# Side-chain swaps in a minibinder against an Erythrobacteraceae transcriptional regulator

The starting design is a 66-residue minibinder that lays two helices against its target, a transcriptional regulator from Erythrobacteraceae.

Target sequence, possibly one domain of the protein: MNCESNPARKAFLRAHELAGGHSALARVCECTPGNIHQLVAKGSVLPGRHVLKVEAATGVPRYELRPDLYPRDDTPASQAFPPAADAAS

Starting binder: SEEEEKQELFNEIQNMHFVALVRSLRRTARGAGLSNRQADEVIEAADEPMVEAATELAEAIMKAMQ

Predicted structure:
């Protein structure tokens, strides 16, 4: 199970390269270089809590870094369930 | 190492809760009629409080596991 073709993973690696490596990206994310190293080594995607800072620093868009958290405008309307607001009113 | 494994677990728990908060906030905003762009603005404004909440939750969970 050594999966490889994950667009969010690829976007993370691009952001890592654009930021200038482990230490530089760690500074952007306000975490340790060791943590960034582990994310890269383990095949991770960018943690959601870092997405906006990394977008601001590198230009890699949030919808590429974490499309599951930041869908594009043309995502089908049913992505979010209607809330039970009527039940509360 | 064991220390690295504990840190990785903390980071994973922290990220799980942060992700849940973002998804809940977007779902609520969209249900209230906001566009995705408007929901992004709300999420941006709430980003720091959500990170802090996720950190506190992860700390509490790690303590409970000891």
């Amino acid at each position: 199970m050594n999966c490889e073709s994950n667009p969010a993973r690829k976007a993370f690696l691009r952001a890592h390269e654009l930021a200038g490596g482990h230490s530089a990206l760690a500074r952007v994310c306000e975490c340790t270089p060791g943590n960034i190293h582990q994310l890269v080594a383990k095949g991770s995607v960018l943690p959601g809590r870092h997405v906006l800072k990394v977008e601001a620093a590198t230009g890699v868009p949030r919808y590429e870094l974490r499309p599951d958290l930041y869908p594009r405008d043309d995502t089908p309307a049913s992505q979010a369930f209607p809330p039970a607001a009527d039940a509360a009113s | 190492s064991e220390e690295e494994e504990k840190q990785e677990l903390f980071n994973e728990i922290q990220n799980m809760h942060f992700v849940a908060l973002v998804r809940s906030l977007r779902r609520t905003a969209r249900g209230a009629g906001l566009s995705n762009r408007q929901a992004d603005e709300v999420i941006e404004a709430a980003d720091e409080p959500m990170v802090e909440a996720a950190t506190e939750l992860a700390e509490a969970i790690m303590k409970a596991m000891q």

On binder helix 1, Q14, N15 and F18 meet the target's P47–R49 stretch, while V19, V22, R23 and R26 follow the target loop around L69. On helix 2, D40 and E44 form salt bridges with target R62, I43 rests against target Y70, and D47 touches target L52.

Nothing here comes from an experiment: the structures and all effects on binding are model predictions. Each mutant is built on and compared with the baseline, the best design up to that point. Swaps always refer to the binder.

## R26N + N36H

Binder R26 hydrogen-bonds to the backbone of target L69 and lies against P71, while binder N36 only grazes target P71–D73. The mutant is computed to be unfavorable. The binder shifts, and H36 settles against target P71 and D73. N26 keeps the hydrogen bond but loses target P71, so the reach of arginine may matter.

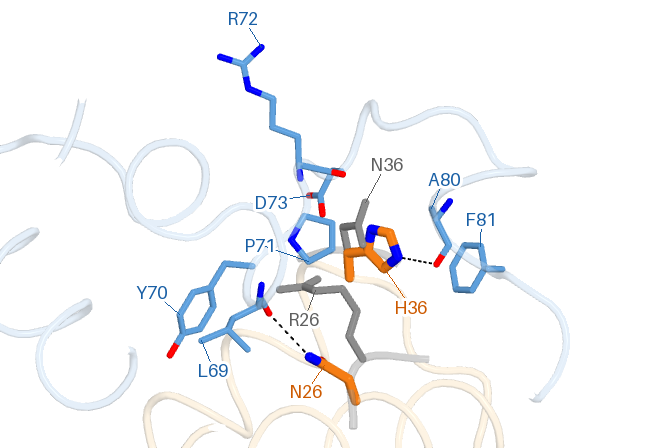
N36H and R26N beside target L69–D73, with old side chains in gray, new ones in orange and target residues in blue. Only one of the repeated predictions is pictured each time, with dashes for its possible hydrogen bonds; the text follows the consensus of the predictions, so the two can differ.

## Q14I

Q14, on helix 1, both touches and hydrogen-bonds to target R49. The modelled interface improves, and Q14I enters the baseline. Isoleucine stays against the arginine without the hydrogen bond, which suggests that a compact nonpolar group suits the hydrocarbon part of that side chain better than an amide does.

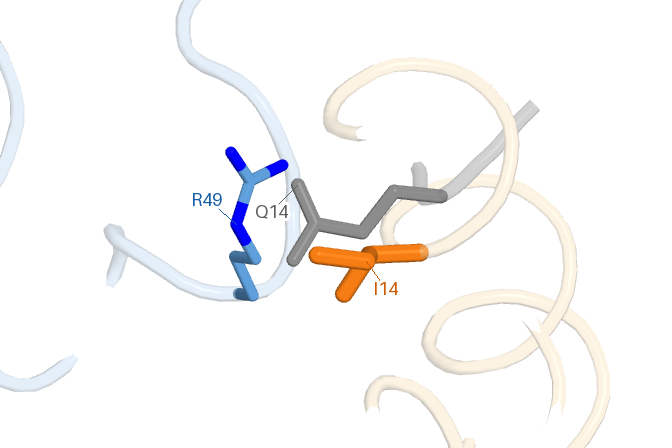
Q14I beside target R49.

## N15V + S35N + E44W

Binder N15 touches target P47 and bonds to the G48 backbone. Loop residue S35 has no lasting partner, and E44 pairs with target R62. The result is a large predicted loss. The model cannot place the binder reliably, perhaps because each helix gives up a polar anchor, though no swap can be blamed alone.

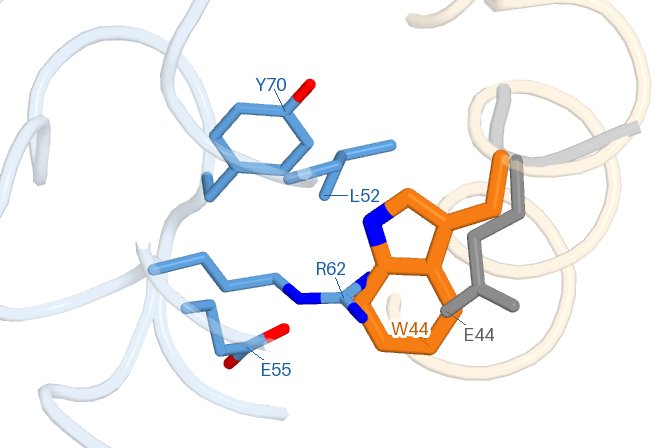
E44W, laid onto the earlier design's pose, near target L52, E55, R62 and Y70.

## F18L + E44D + V51Q

Binder F18 covers target G48 and R49, E44 pairs with target R62, and V51, on helix 2, brushes target R49. The modelled interface deteriorates. D44 retains the salt bridge and Q51 bonds to the target R49 backbone, but L18 no longer reaches target G48. Losing the broad ring may outweigh the contacts gained here and elsewhere.

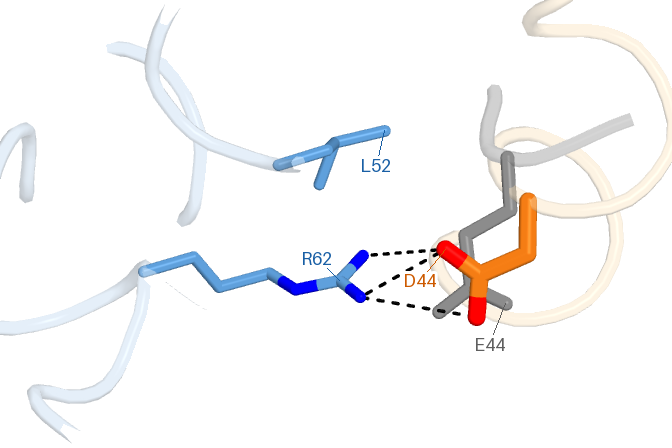
E44D with target L52 and R62.

## I43E + D47I

On helix 2, I43 leans on target Y70 and D47 on target L52. This pair of swaps is computed to be strongly unfavorable. No dependable binding arrangement emerges. One plausible cost is placing a carboxylate, which prefers water, where isoleucine meets the tyrosine.

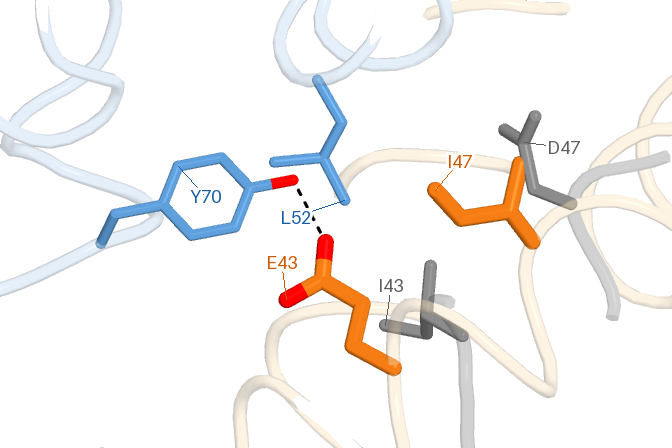
I43E and D47I with target L52 and Y70.

## F18E + D47N

Binder F18 lies over target G48 and R49, and D47 touches target L52. A large predicted loss follows. The binder's placement is too uncertain to assign new contacts. Replacing an aromatic ring with a charge is the more drastic change and the likelier cause, although this mutant does not separate the two.

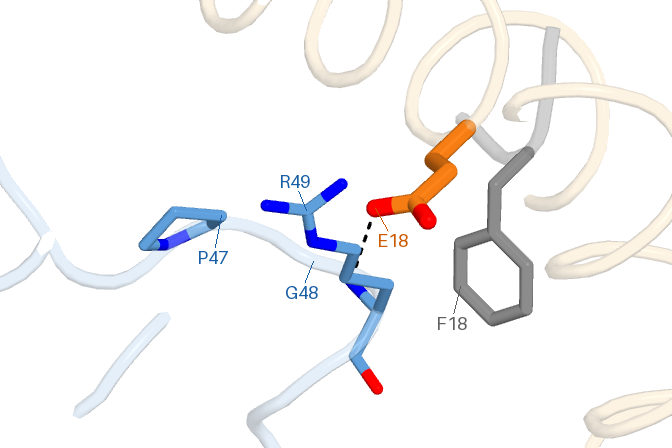
F18E with target P47, G48 and R49.

## F10L + N15E + D47Q

F10, on helix 1, makes no consistent contact. N15 meets target P47 and the G48 backbone, and D47 meets target L52. The mutant gives a predicted gain, and all three swaps join Q14I in the baseline.

E15 preserves the asparagine's contacts and adds salt bridges to target R49 and R66. Q47 leaves target L52 and hydrogen-bonds to the R49 backbone, while binder R23 and E44 lose some packing. An acid within reach of these arginines is an attractive explanation, but the credit belongs to the swaps as a group.

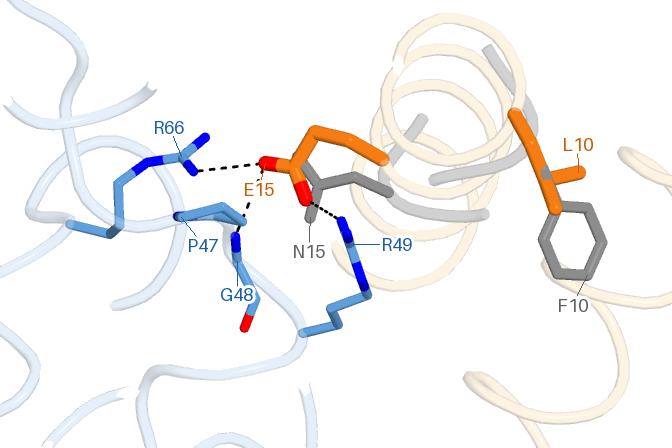
N15E and F10L, shown with target P47, G48, R49 and R66.

## N11T + R37E

N11, on helix 1, skims target N35 and R49, and R37, on helix 2, makes a backbone hydrogen bond to target D73. The swaps are computed to be unfavorable. T11 remains marginal, and E37 loses contact. The new acid may be repelled by target D73, which would let a side-chain swap disturb a backbone bond.

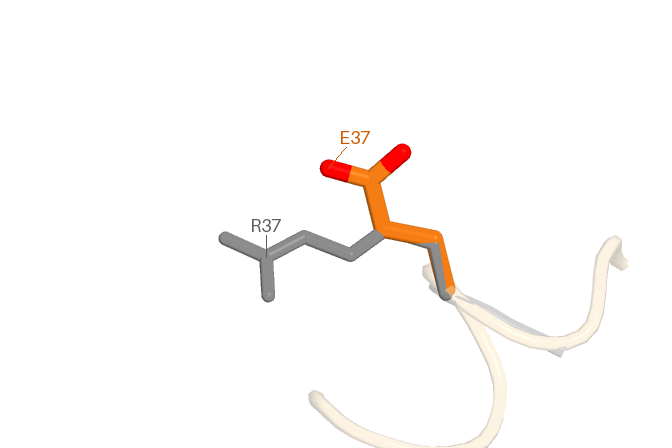
R37E, with the old binder laid onto the new pose and no target residue near enough to draw.

## E15N + N36K

Binder E15 bridges target R49 and R66 and contacts P47 and G48, while N36 rests on target D73. Here the modelled interface deteriorates. N15 hydrogen-bonds to target R49 but cannot form salt bridges, and K36 reaches target P71, D73 and D74. As the binder moves, R30 gains a salt bridge to target D74 and D40 loses its own to target R62. The new loop contacts apparently fail to replace the arginine pairings.

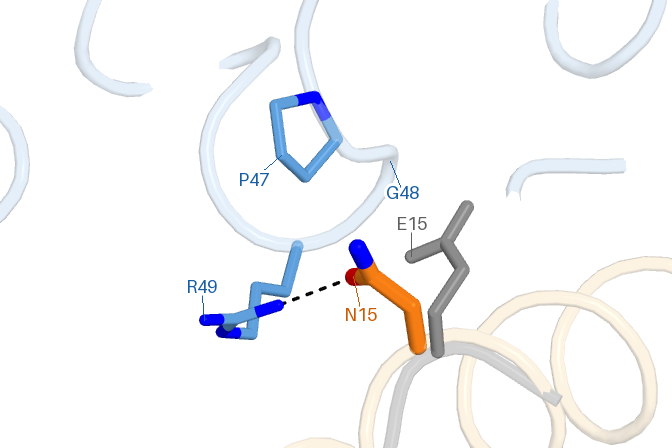
E15N near target P47, G48 and R49, with the old binder laid onto the new pose.

## F18D

This lone swap replaces the ring that covers target G48 and R49. The predicted loss is large. D18 still touches target R49 and bonds to its backbone, but leaves G48. Because glycine has no side chain, a flat ring can lie close to it, and a small, charged group probably cannot replace that fit.

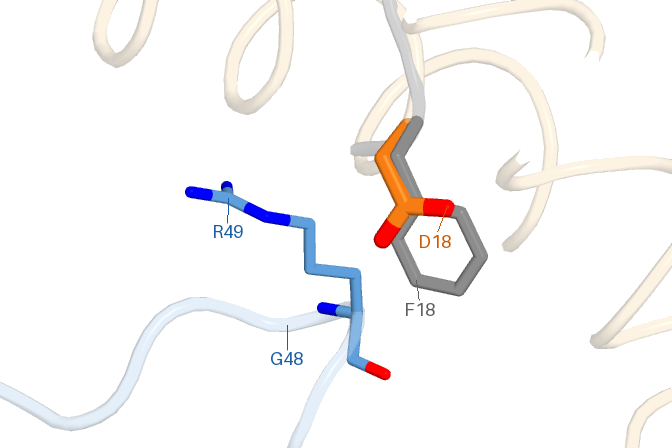
F18D with target G48 and R49.

## D40Y + E44H + Q47R

Binder D40 and E44 pair with target R62, with E44 also touching target L52, and Q47 bonds to the target R49 backbone. The combination is computed to be unfavorable. In a shifted pose, all the new side chains contact target L52, but the R62 salt bridges are gone and binder R47 sits near target K53, another positive charge. Added packing seems a poor trade for charge complementarity.

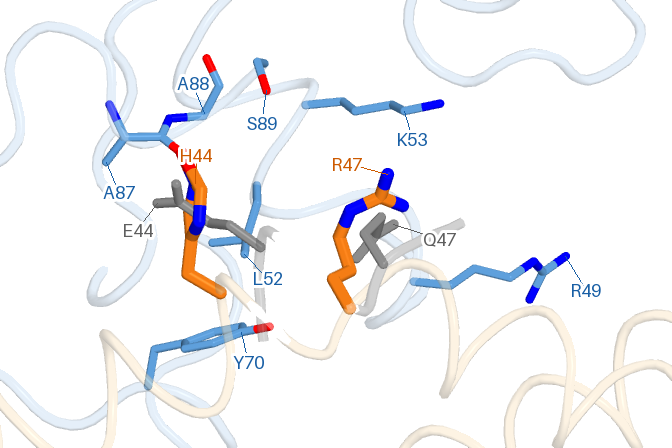
Q47R and E44H with target residues including R49, L52, K53 and Y70.

## N11D + R26M

Binder N11 lies at the fringe of target N35 and R49, and R26 holds the target's L69 backbone and P71. The modelled interface deteriorates sharply. D11 gains a hydrogen bond to target N35 and a salt bridge to R49. M26 touches target P71 and F81 but cannot donate the bond to L69. Binder R37 and D40 also lose their polar links, so R26 may help align the binder along the loop.

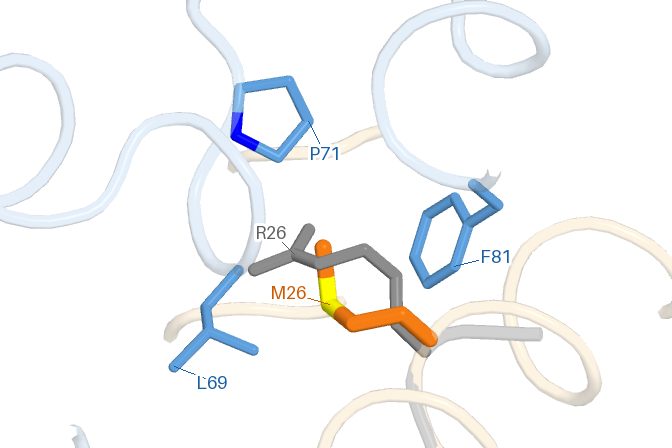
R26M near target L69, P71 and F81, with the old binder laid onto the new pose.

## E8Q + R37H + D40F

E8, on helix 1, hydrogen-bonds to target Q38 and pairs with K42. Binder R37 links to target D73, and D40 to target R62. The outcome is a predicted loss. Q8 makes only a hydrogen bond to target K42, H37 disengages, and F40 lies against target Y70 and D73. Binder E15 also loses its bridge to target R49, again pointing to lost charge pairs as a likely cost.

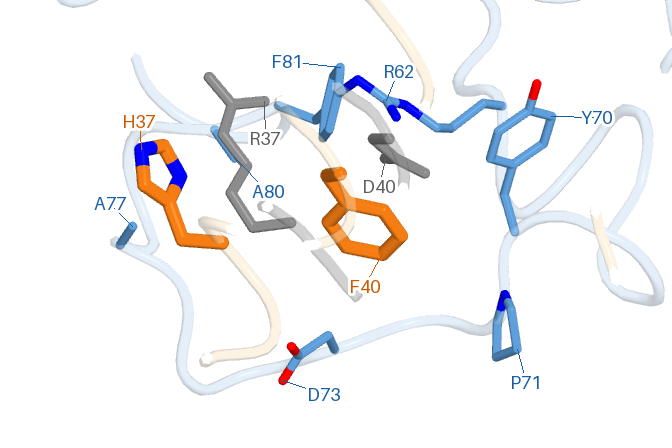
D40F and R37H with target residues including R62, Y70, P71 and D73.

## Q38E + L57K

Binder Q38 and L57 are on helix 2, and neither has a persistent target partner. The mutant is computed to be favorable and becomes the baseline. The new side chains also lack stable contacts, although binder V51 now rests against target R49. The contacts do not clearly explain the gain.

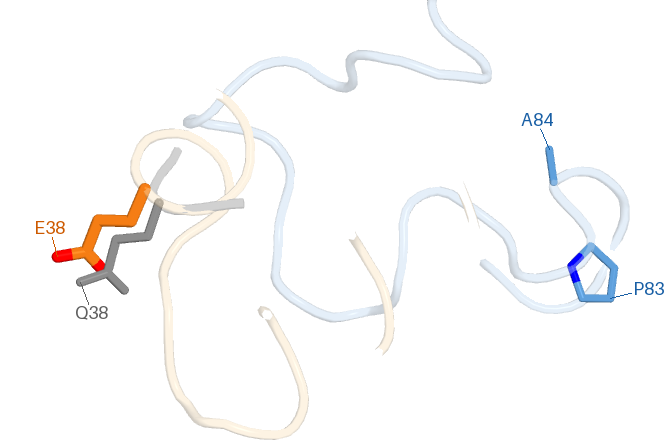
Binder Q38E with target P83 and A84.

## R37Y + I43T

Binder R37 makes its backbone bond to target D73, and I43 sits against target Y70. The swaps bring a predicted loss. Y37 loses contact, while the smaller, more polar T43 still meets the tyrosine. Elsewhere, binder N11 and V51 release target R49, and R26 leaves target P71, though N36 and Q47 gain contacts. A looser fit along the loop may be responsible.

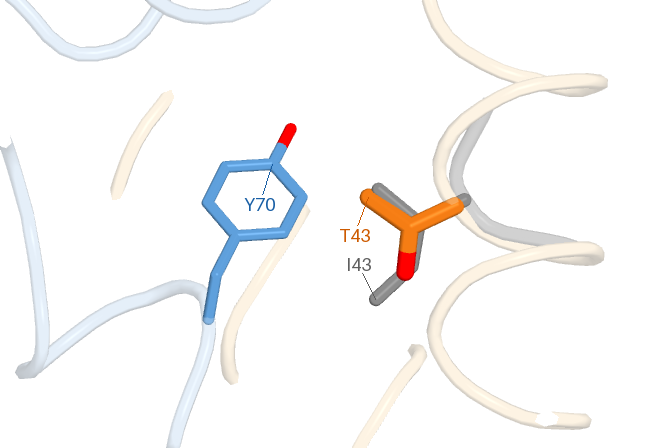
I43T beside target Y70.

## F18M + E44L

Binder F18 spans target G48 and R49, and E44 touches target L52 while pairing with R62. The mutant is computed to be highly unfavorable. M18 keeps only target R49, and L44 only target L52. Hydrophobicity alone appears unable to stand in for the ring's shape and the acid's charge.

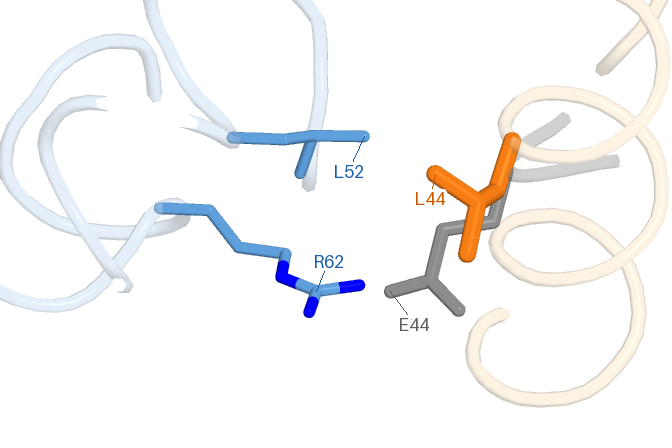
E44L with target L52 and R62.

## E8W + I14W + S35K

Binder E8 touches target Q38 and pairs with K42, I14 lies on target R49, and S35 grazes target D73. The modelled interface deteriorates markedly. W8 spreads over target Q38, L39 and K42 without a salt bridge, W14 stays on target R49, and K35 remains peripheral. Binder D40 loses its bridge to target R62, so the bulky rings may disturb seating well beyond their own sites.

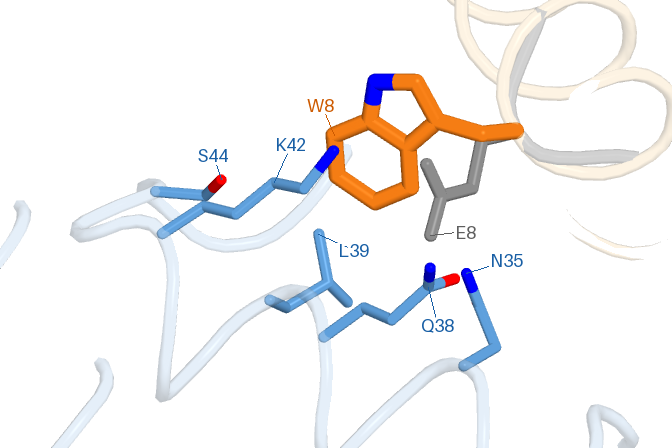
E8W with target N35, Q38, L39, K42 and S44.

## The final design: F10L + Q14I + N15E + Q38E + D47Q + L57K

The best design is the baseline reached with Q38E + L57K. It shows a large predicted gain over the start, and its interface is modelled with confidence.

Final binder: SEEEEKQELLNEIIEMHFVALVRSLRRTARGAGLSNREADEVIEAAQEPMVEAATEKAEAIMKAMQ

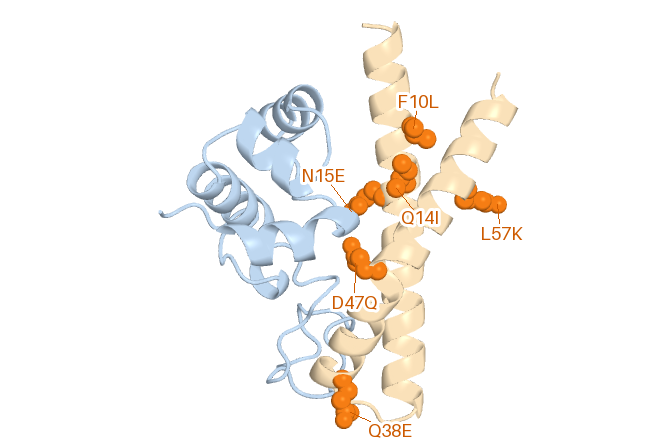
The final complex, with the target in pale blue, the binder in pale orange and side chains that differ from the start as orange spheres.

The predictions favor a binder that surrounds target R49, with isoleucine at 14, phenylalanine at 18 that also covers target G48, and glutamine at 47 reaching the arginine's backbone. Binder N11 and V51 complete this patch. Only positions 14 and 18 are tested by single swaps, so the other preferences are less certain.

The predictions also favor acids facing the target's basic residues: E8 for target K42, E15 for target R66, and D40 and E44 for target R62. Along the target loop, the favored design keeps nonpolar V19 and V22 on target L69 and I43 on target Y70. Its polar links there run from R23 to target D68, from R26 to the target L69 backbone, and from N36 and R37 through backbone bonds to target D73.

The clearest thing to avoid is an acid in place of F18. Mutants that trade salt bridges for hydrophobic bulk, replace R26 or R37, make position 43 polar or bring like charges together are also computed to be unfavorable, even when they add contacts elsewhere.